Side-chain variants of a minibinder against GADD45 alpha

The target is growth arrest and DNA damage-inducible protein GADD45 alpha, from Clupeocephala.

Target sequence: MCNMTFEENSGENSSDRMESVATALEEVLSSALPQGCITVGVYEAAKSLNADPDNVVLCLLATDEEEDVALQIHFTLIQAFCCENYINILRVSNMRRLAEILGGGVKPAADLDLHCILVTNPQSSFCKDPALSKVNRFCRDSRCLDQWVPVINLPDR

Starting binder sequence: PSEAELIRMLDEVMDEAFAVIYPFLREYYAIRAEAERRGLEGSPEERRAIEEAYAKYQDDLDRLFARILRLMRELKAARERRKAQ

Backbone model:
Amino acid sequence: MCNMTFEENSGENSSDRMESVATALEEVLSSALPQGCITVGVYEAAKSLNADPDNVVLCLLATDEEEDVALQIHFTLIQAFCCENYINILRVSNMRRLAEILGGGVKPAADLDLHCILVTNPQSSFCKDPALSKVNRFCRDSRCLDQWVPVINLPDR
Amino acid sequence: PSEAELIRMLDEVMDEAFAVIYPFLREYYAIRAEAERRGLEGSPEERRAIEEAYAKYQDDLDRLFARILRLMRELKAARERRKAQ
Repeated sequence: MCNMTFEENSGENSSDRMESVATALEEVLSSALPQGCITVGVYEAAKSLNADPDNVVLCLLATDEEEDVALQIHFTLIQAFCCENYINILRVSNMRRLAEILGGGVKPAADLDLHCILVTNPQSSFCKDPALSKVNRFCRDSRCLDQWVPVINLPDR
Repeated sequence: PSEAELIRMLDEVMDEAFAVIYPFLREYYAIRAEAERRGLEGSPEERRAIEEAYAKYQDDLDRLFARILRLMRELKAARERRKAQ
């Protein structure tokens, strides 16, 4: 009987934690963009991961469609890079909000490919950012629950 | 092969893979746009069209991704050996 109570309480704590993690992710992106620590595009991300994976601190795969075939193609390649190099990877929803956060950033070629975003480390103490630490802990905990690419929905603002 | 050679080899295979991926994505999004115009988003017709488009590229993608995965593992091992020294 008490085993079931434990699982029920975890659900409530997960909801509060998800809101906190989503806010932290937004803060990470907003902070990284003006520092030039954002790479946009699947091709650009793959090249960066190949050349210098140690510089990458977080990878985002973004789509508002749950079963997006294009995302699954990109998932296979980018996830393999991230897994082999121990880079945290997330799925992100709310593409409109993502575009708003990144709207003043890099202008990729006509392909404005927001489906893959890398956050990189610019040799500052960015890796000690509390918001990034919170996102990283969420990714680590999610892997312990066999959720290799957890999903975060960016809050509307 | 050295770390530098593996990076170059992987870079070349990725370029080859993207040369296959981008035509598929163009076709995929054209199918999506047509389905949206016709009110057929999520329909069996849209799904079938996507599957037919994917089938044209599937063998090449499978071959290229398998080679990419092998090179990634070799490169990771090479980097670990370098850092252990």

All structures and effects are computed, not measured, and each outcome comes from comparing predicted interfaces.

The first step is F18W, in helix 1 of the binder, and per the model it probably impairs recognition of the target. Phe18 lies against the target's Val42, Tyr43, Ala46 and Leu77, whereas Trp18 keeps only Leu77. The binder shifts, its Ile7 loses a backbone hydrogen bond to target Asn50, and its Asp11 approaches the like charge of target Glu84. The indole appears too bulky for this site, and the starting design remains the baseline.

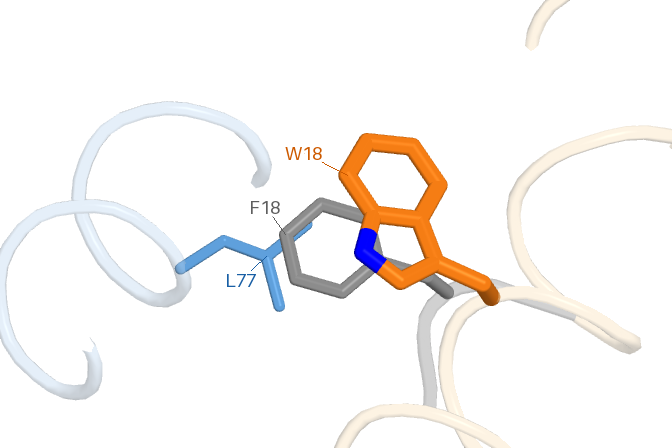
F18W beside target Leu77, with the old binder laid onto the new pose; the old side chain is gray, the new one orange and the target's residues blue. These views use one predicted model apiece and draw its polar contacts as dashes; the text counts only contacts that most of the models share.

Benchmarked against the baseline, the helix 2 variant L75M ranks far lower for predicted binding. Leu75 only grazes target Asn50, yet with methionine the model cannot place the binder with confidence. So slight a contact does not explain so large a loss. The mutation is dropped.

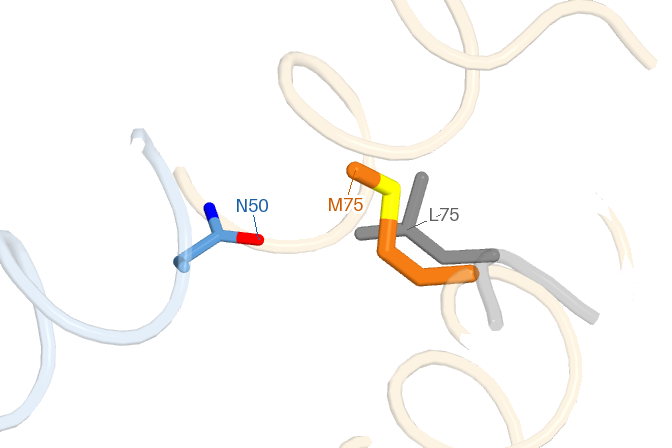
L75M near target Asn50, with the variant laid onto the earlier design's pose.

Y28V, in helix 1, is compared next, and the predicted advantage goes to the baseline by a wide margin. Tyr28 hydrogen-bonds to Asp68 in a target loop and rests on Ala70 in the adjoining helix. Valine makes no lasting contact with the target, presumably because it is short and has no polar group to offer. Tyrosine stays.

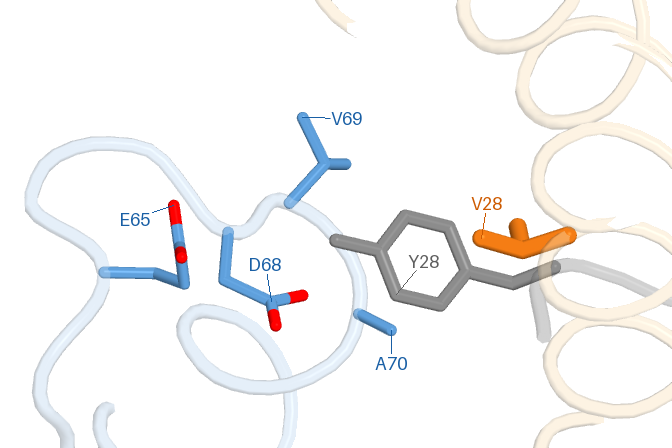
Y28V with target Glu65, Asp68, Val69 and Ala70.

According to the model, M14I in helix 1 probably enhances recognition greatly. Met14 touches the target's Ala46, Lys47, Asn50 and Phe81. Ile14 keeps all but Lys47 in this prediction, and binder Phe18 loses touch with target Ala46, so added contacts cannot account for the gain. A compact, branched side chain may fit this largely nonpolar surface better than flexible methionine. The M14I variant becomes the baseline.

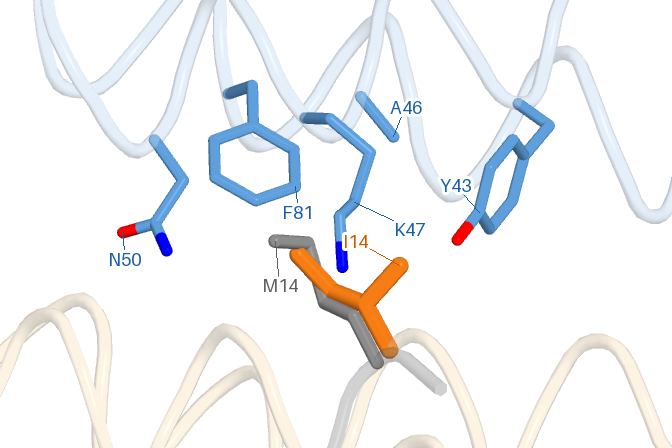
M14I among target Tyr43, Ala46, Lys47, Asn50 and Phe81.

Set against this baseline, M72I in helix 2 ranks higher for predicted binding. Both side chains meet the target's Ala80, Phe81 and Glu84, and the new contacts arise nearby. Binder Arg73 forms a salt bridge with target Glu84, and binder Arg79 gains a hydrogen bond to the backbone of target Ala51. Isoleucine may seat the helix so that these polar partners can meet. M72I is carried forward with M14I.

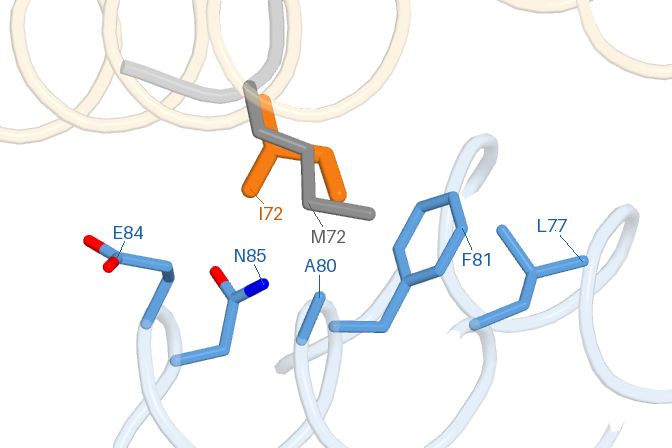
M72I with target Leu77, Ala80, Phe81, Glu84 and Asn85.

Between R79H, toward the end of helix 2, and the baseline, the prediction strongly favors the baseline. Arg79 hydrogen-bonds to the target backbone at Asn50 and Ala51 and leans on target Pro53. With histidine the binder adopts a different pose, in which His79 bonds to the backbone of target Cys83 and touches target Tyr86. Arginine's reach and multiple donors probably help fix the original orientation, and it is retained.

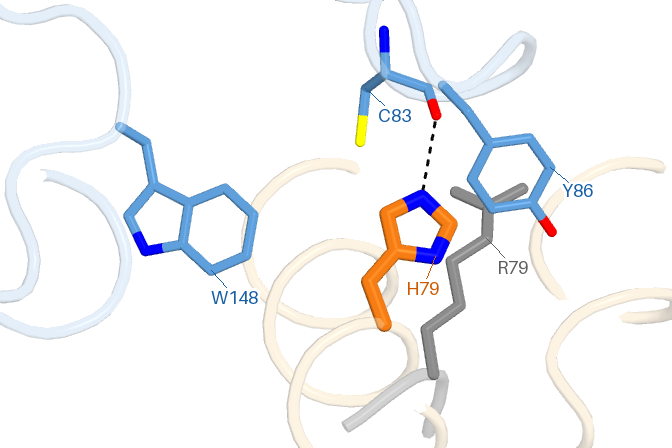
R79H with target Cys83, Tyr86 and Trp148, the old binder laid onto the new pose.

The model indicates that L25E, in helix 1, probably improves recognition. Leu25 contacts the target's Ala70, His74 and Leu112, while Glu25 keeps only Ala70. Farther along the binder, Tyr28 gives up its hydrogen bond to target Asp68 but gains contact with target Val69, and Tyr29 settles against the target's Asp68 and Ala70. The benefit may come from this rearrangement, since the glutamate forms no salt bridge with the target. L25E joins the baseline.

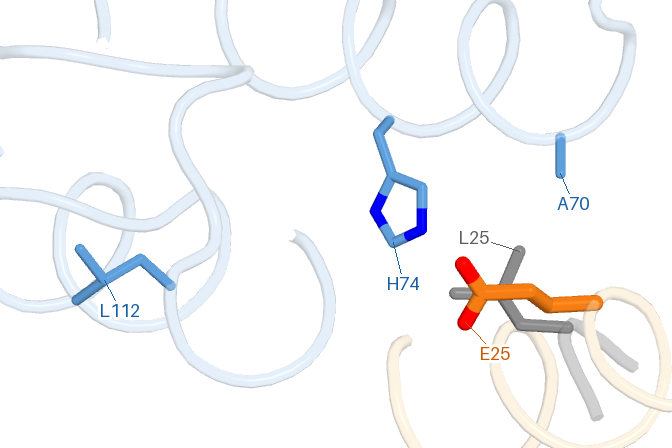
L25E with target Ala70, His74 and Leu112.

The helix 2 variant I50V ranks about level with the updated baseline for predicted binding. Either side chain merely brushes target Val69, so removing a methyl group changes little, although binder Phe24 loses contact with target Ala70. The mutation is not kept.

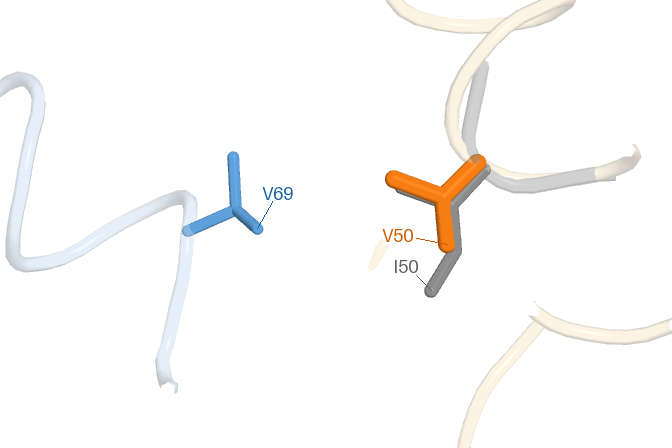
I50V beside target Val69.

L69W, also in helix 2, gives a near tie with the baseline in predicted binding. Leu69 touches target Glu84, and the larger tryptophan reaches target Ala80 as well. There seems to be room for a large ring here, but the extra contact brings no evident benefit, and leucine stays.

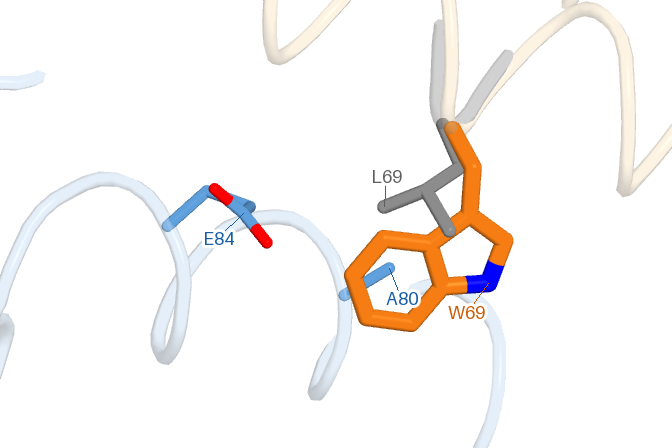
L69W with target Ala80 and Glu84.

Per the model, I72V probably leaves recognition intact. Valine keeps the target's Phe81 and Glu84 but no longer reaches Ala80, while binder Ile68 picks up contact with target Phe81. Since isoleucine outranks methionine and valine matches isoleucine, a compact, beta-branched shape may matter more here than length. The baseline keeps Ile72.

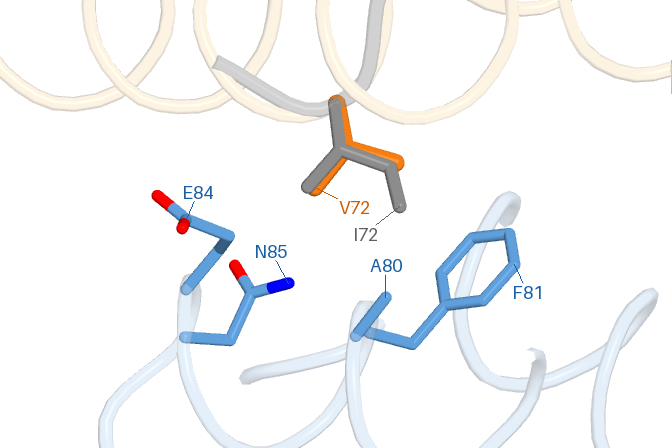
I72V with target Ala80, Phe81, Glu84 and Asn85.

Compared with the baseline, R32L in helix 1 ranks about equally for predicted binding. Arg32 forms salt bridges with Glu65 and Asp68 in the target's acidic loop, and leucine has no persistent partner. Such bridges may contribute little overall, because charged groups on a loop can be nearly as well satisfied by water. The baseline is unchanged.

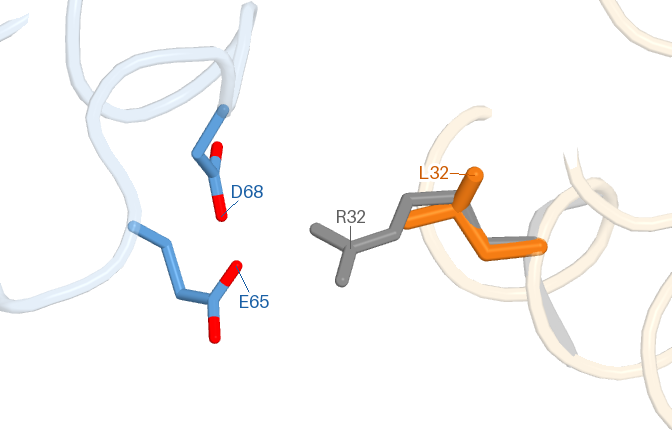
R32L with target Glu65 and Asp68.

For L75K against the baseline, the predicted result is roughly a draw. Where leucine only skims target Asn50, lysine hydrogen-bonds to both its side chain and its backbone. Among other adjustments, binder Arg79 loses its bonds to the target backbone at Asn50 and Ala51, so gains and losses may cancel. The contacts do not show why lysine is tolerated when methionine, on an earlier baseline, is not. Leu75 remains.

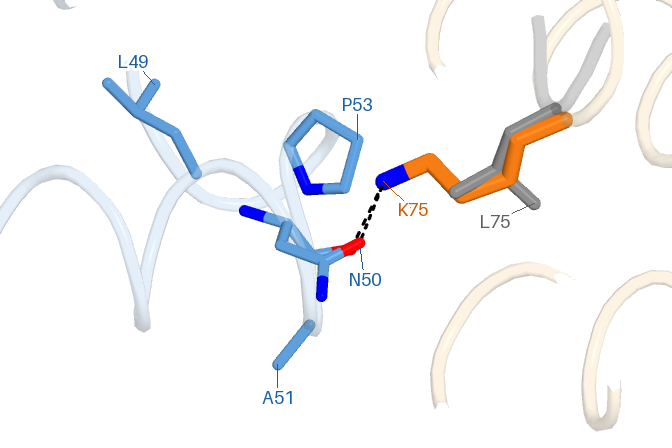
L75K with target Leu49, Asn50, Ala51 and Pro53.

In the model, the helix 1 mutation I21Q probably preserves recognition. Glutamine lies against the target's Ile73 and His74, as isoleucine does, and both it and binder Glu25 gain hydrogen bonds to that histidine. The cost of taking polar groups out of water may offset the new bonds. The mutation is not adopted.

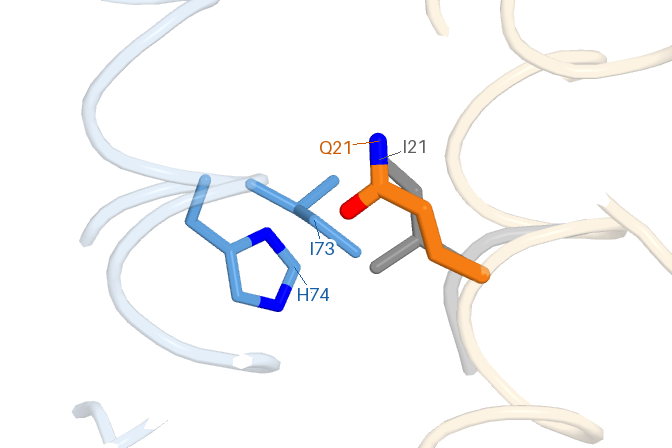
I21Q with target Ile73 and His74.

Benchmarked against the baseline, Y28N ranks about the same for predicted binding. Tyr28 now covers the target's Asp68, Val69 and Ala70 and bonds to the Val69 backbone. Asn28 hydrogen-bonds to target Asp68 and still touches Ala70, although binder Tyr29 loses its hold on both. The contrast with valine suggests that hydrogen bonding matters more here than an aromatic ring, with the caveat that the two steps start from different baselines. Tyr28 is kept.

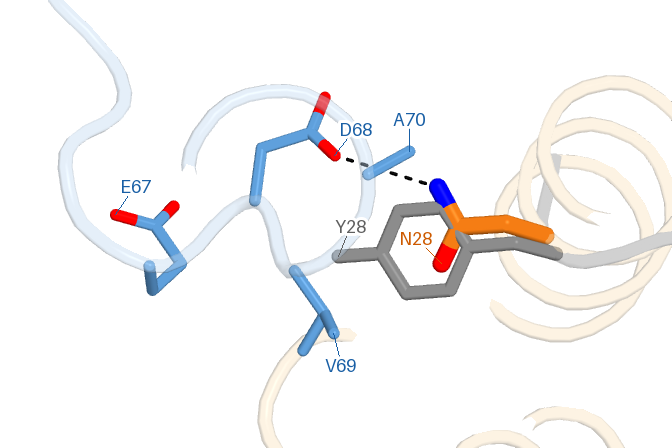
Y28N with target Glu67, Asp68, Val69 and Ala70.

Between F18I and the baseline, neither has a clear predicted advantage. Phe18 here spans the target's Val42, Tyr43, His74 and Leu77, while isoleucine reaches only Tyr43. Binder Glu25 gains a hydrogen bond to target His74, which may partly compensate. Taken with the earlier F18W, this suggests that the position tolerates a smaller hydrophobic residue more readily than a larger one. Phenylalanine stays.

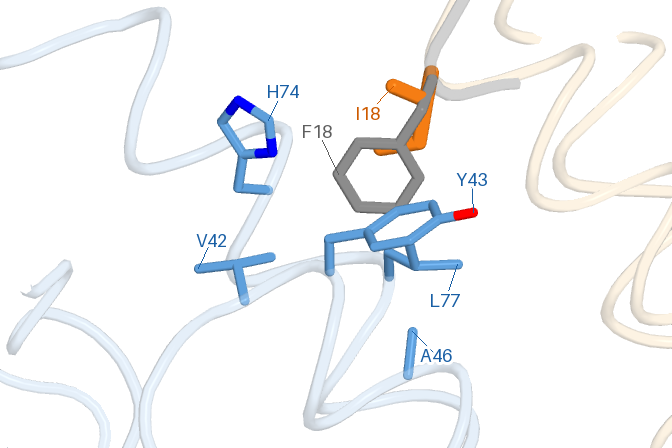
F18I among target Val42, Tyr43, Ala46, His74 and Leu77.

By the model's account, the helix 2 charge reversal R73E probably leaves recognition much as it is. The salt bridge from Arg73 to target Glu84 gives way to two neighboring negative charges, while binder Lys76 gains a hydrogen bond to target Tyr86. Water may screen the repulsion, and the bridge seems unlikely to be the main source of the gain from M72I. The baseline retains Arg73.

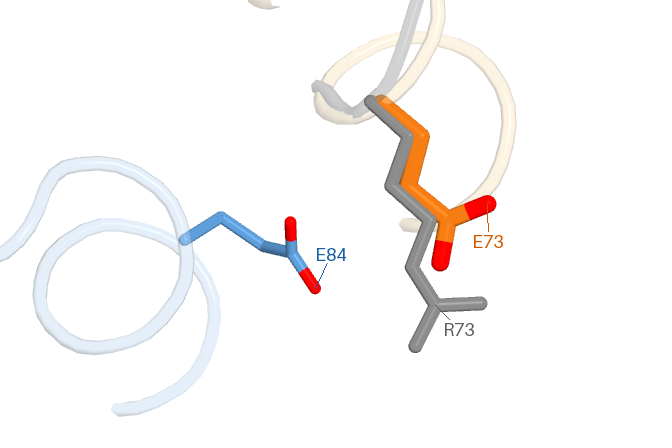
R73E beside target Glu84.

The helix 2 variant F65R ranks roughly alongside the baseline for predicted binding. Phe65 lies across the target's Ile73, Thr76 and Leu77, whereas arginine makes only glancing contact with Thr76. Losing this much nonpolar contact would ordinarily be costly, and the contacts do not explain the tolerance. The mutation is set aside.

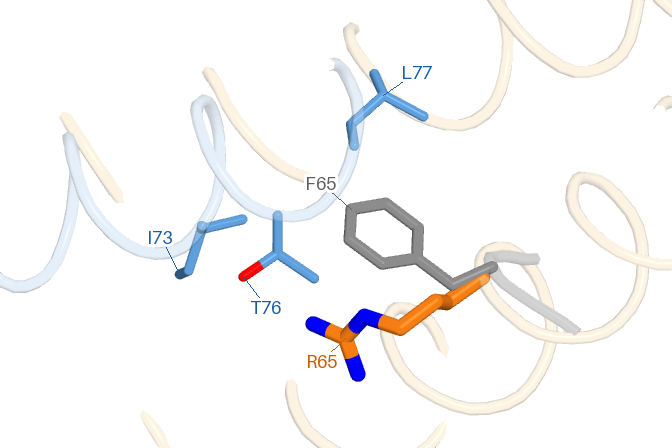
F65R with target Ile73, Thr76 and Leu77.

The best design overall carries M14I, M72I and L25E. It ranks far above the start for predicted binding, and its interface is modelled with confidence.

Final binder sequence: PSEAELIRMLDEVIDEAFAVIYPFEREYYAIRAEAERRGLEGSPEERRAIEEAYAKYQDDLDRLFARILRLIRELKAARERRKAQ

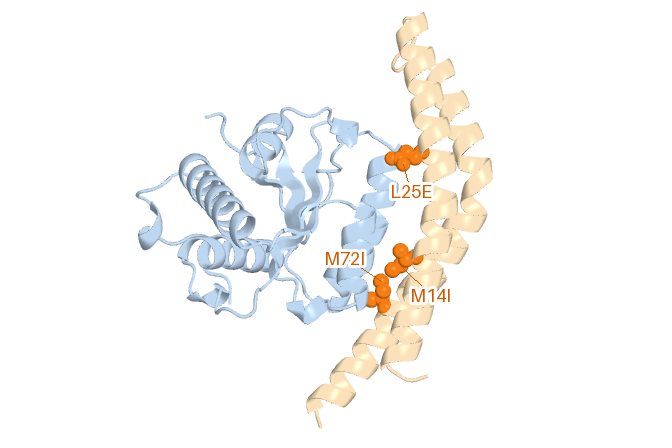
The whole final complex, with the target pale blue, the binder pale orange and the side chains of M14I, L25E and M72I as orange spheres.

For this target, the predictions favor compact, branched hydrophobic residues around its Phe81, with isoleucine at binder position 14 and isoleucine or valine at 72. Position 18 suits phenylalanine or isoleucine against target Tyr43. Polar contacts flank this core. Arginine at binder position 79 reaches the target backbone at Asn50 and Ala51, and tyrosine or asparagine at 28 bonds near target Asp68. Glutamate is preferred to leucine at binder position 25. The binder's Asp11 and Asp15 pair with target Lys47, and its Lys83 with target Asp54, though no step tests their worth.

The predictions disfavor tryptophan at binder position 18, valine at 28, histidine at 79 and methionine at 14, 72 or 75. Positions 21, 32, 50, 65, 69 and 73 each tolerate the one substitution tried, so an added hydrogen bond or a lost salt bridge is, by itself, a poor guide to predicted binding on this surface.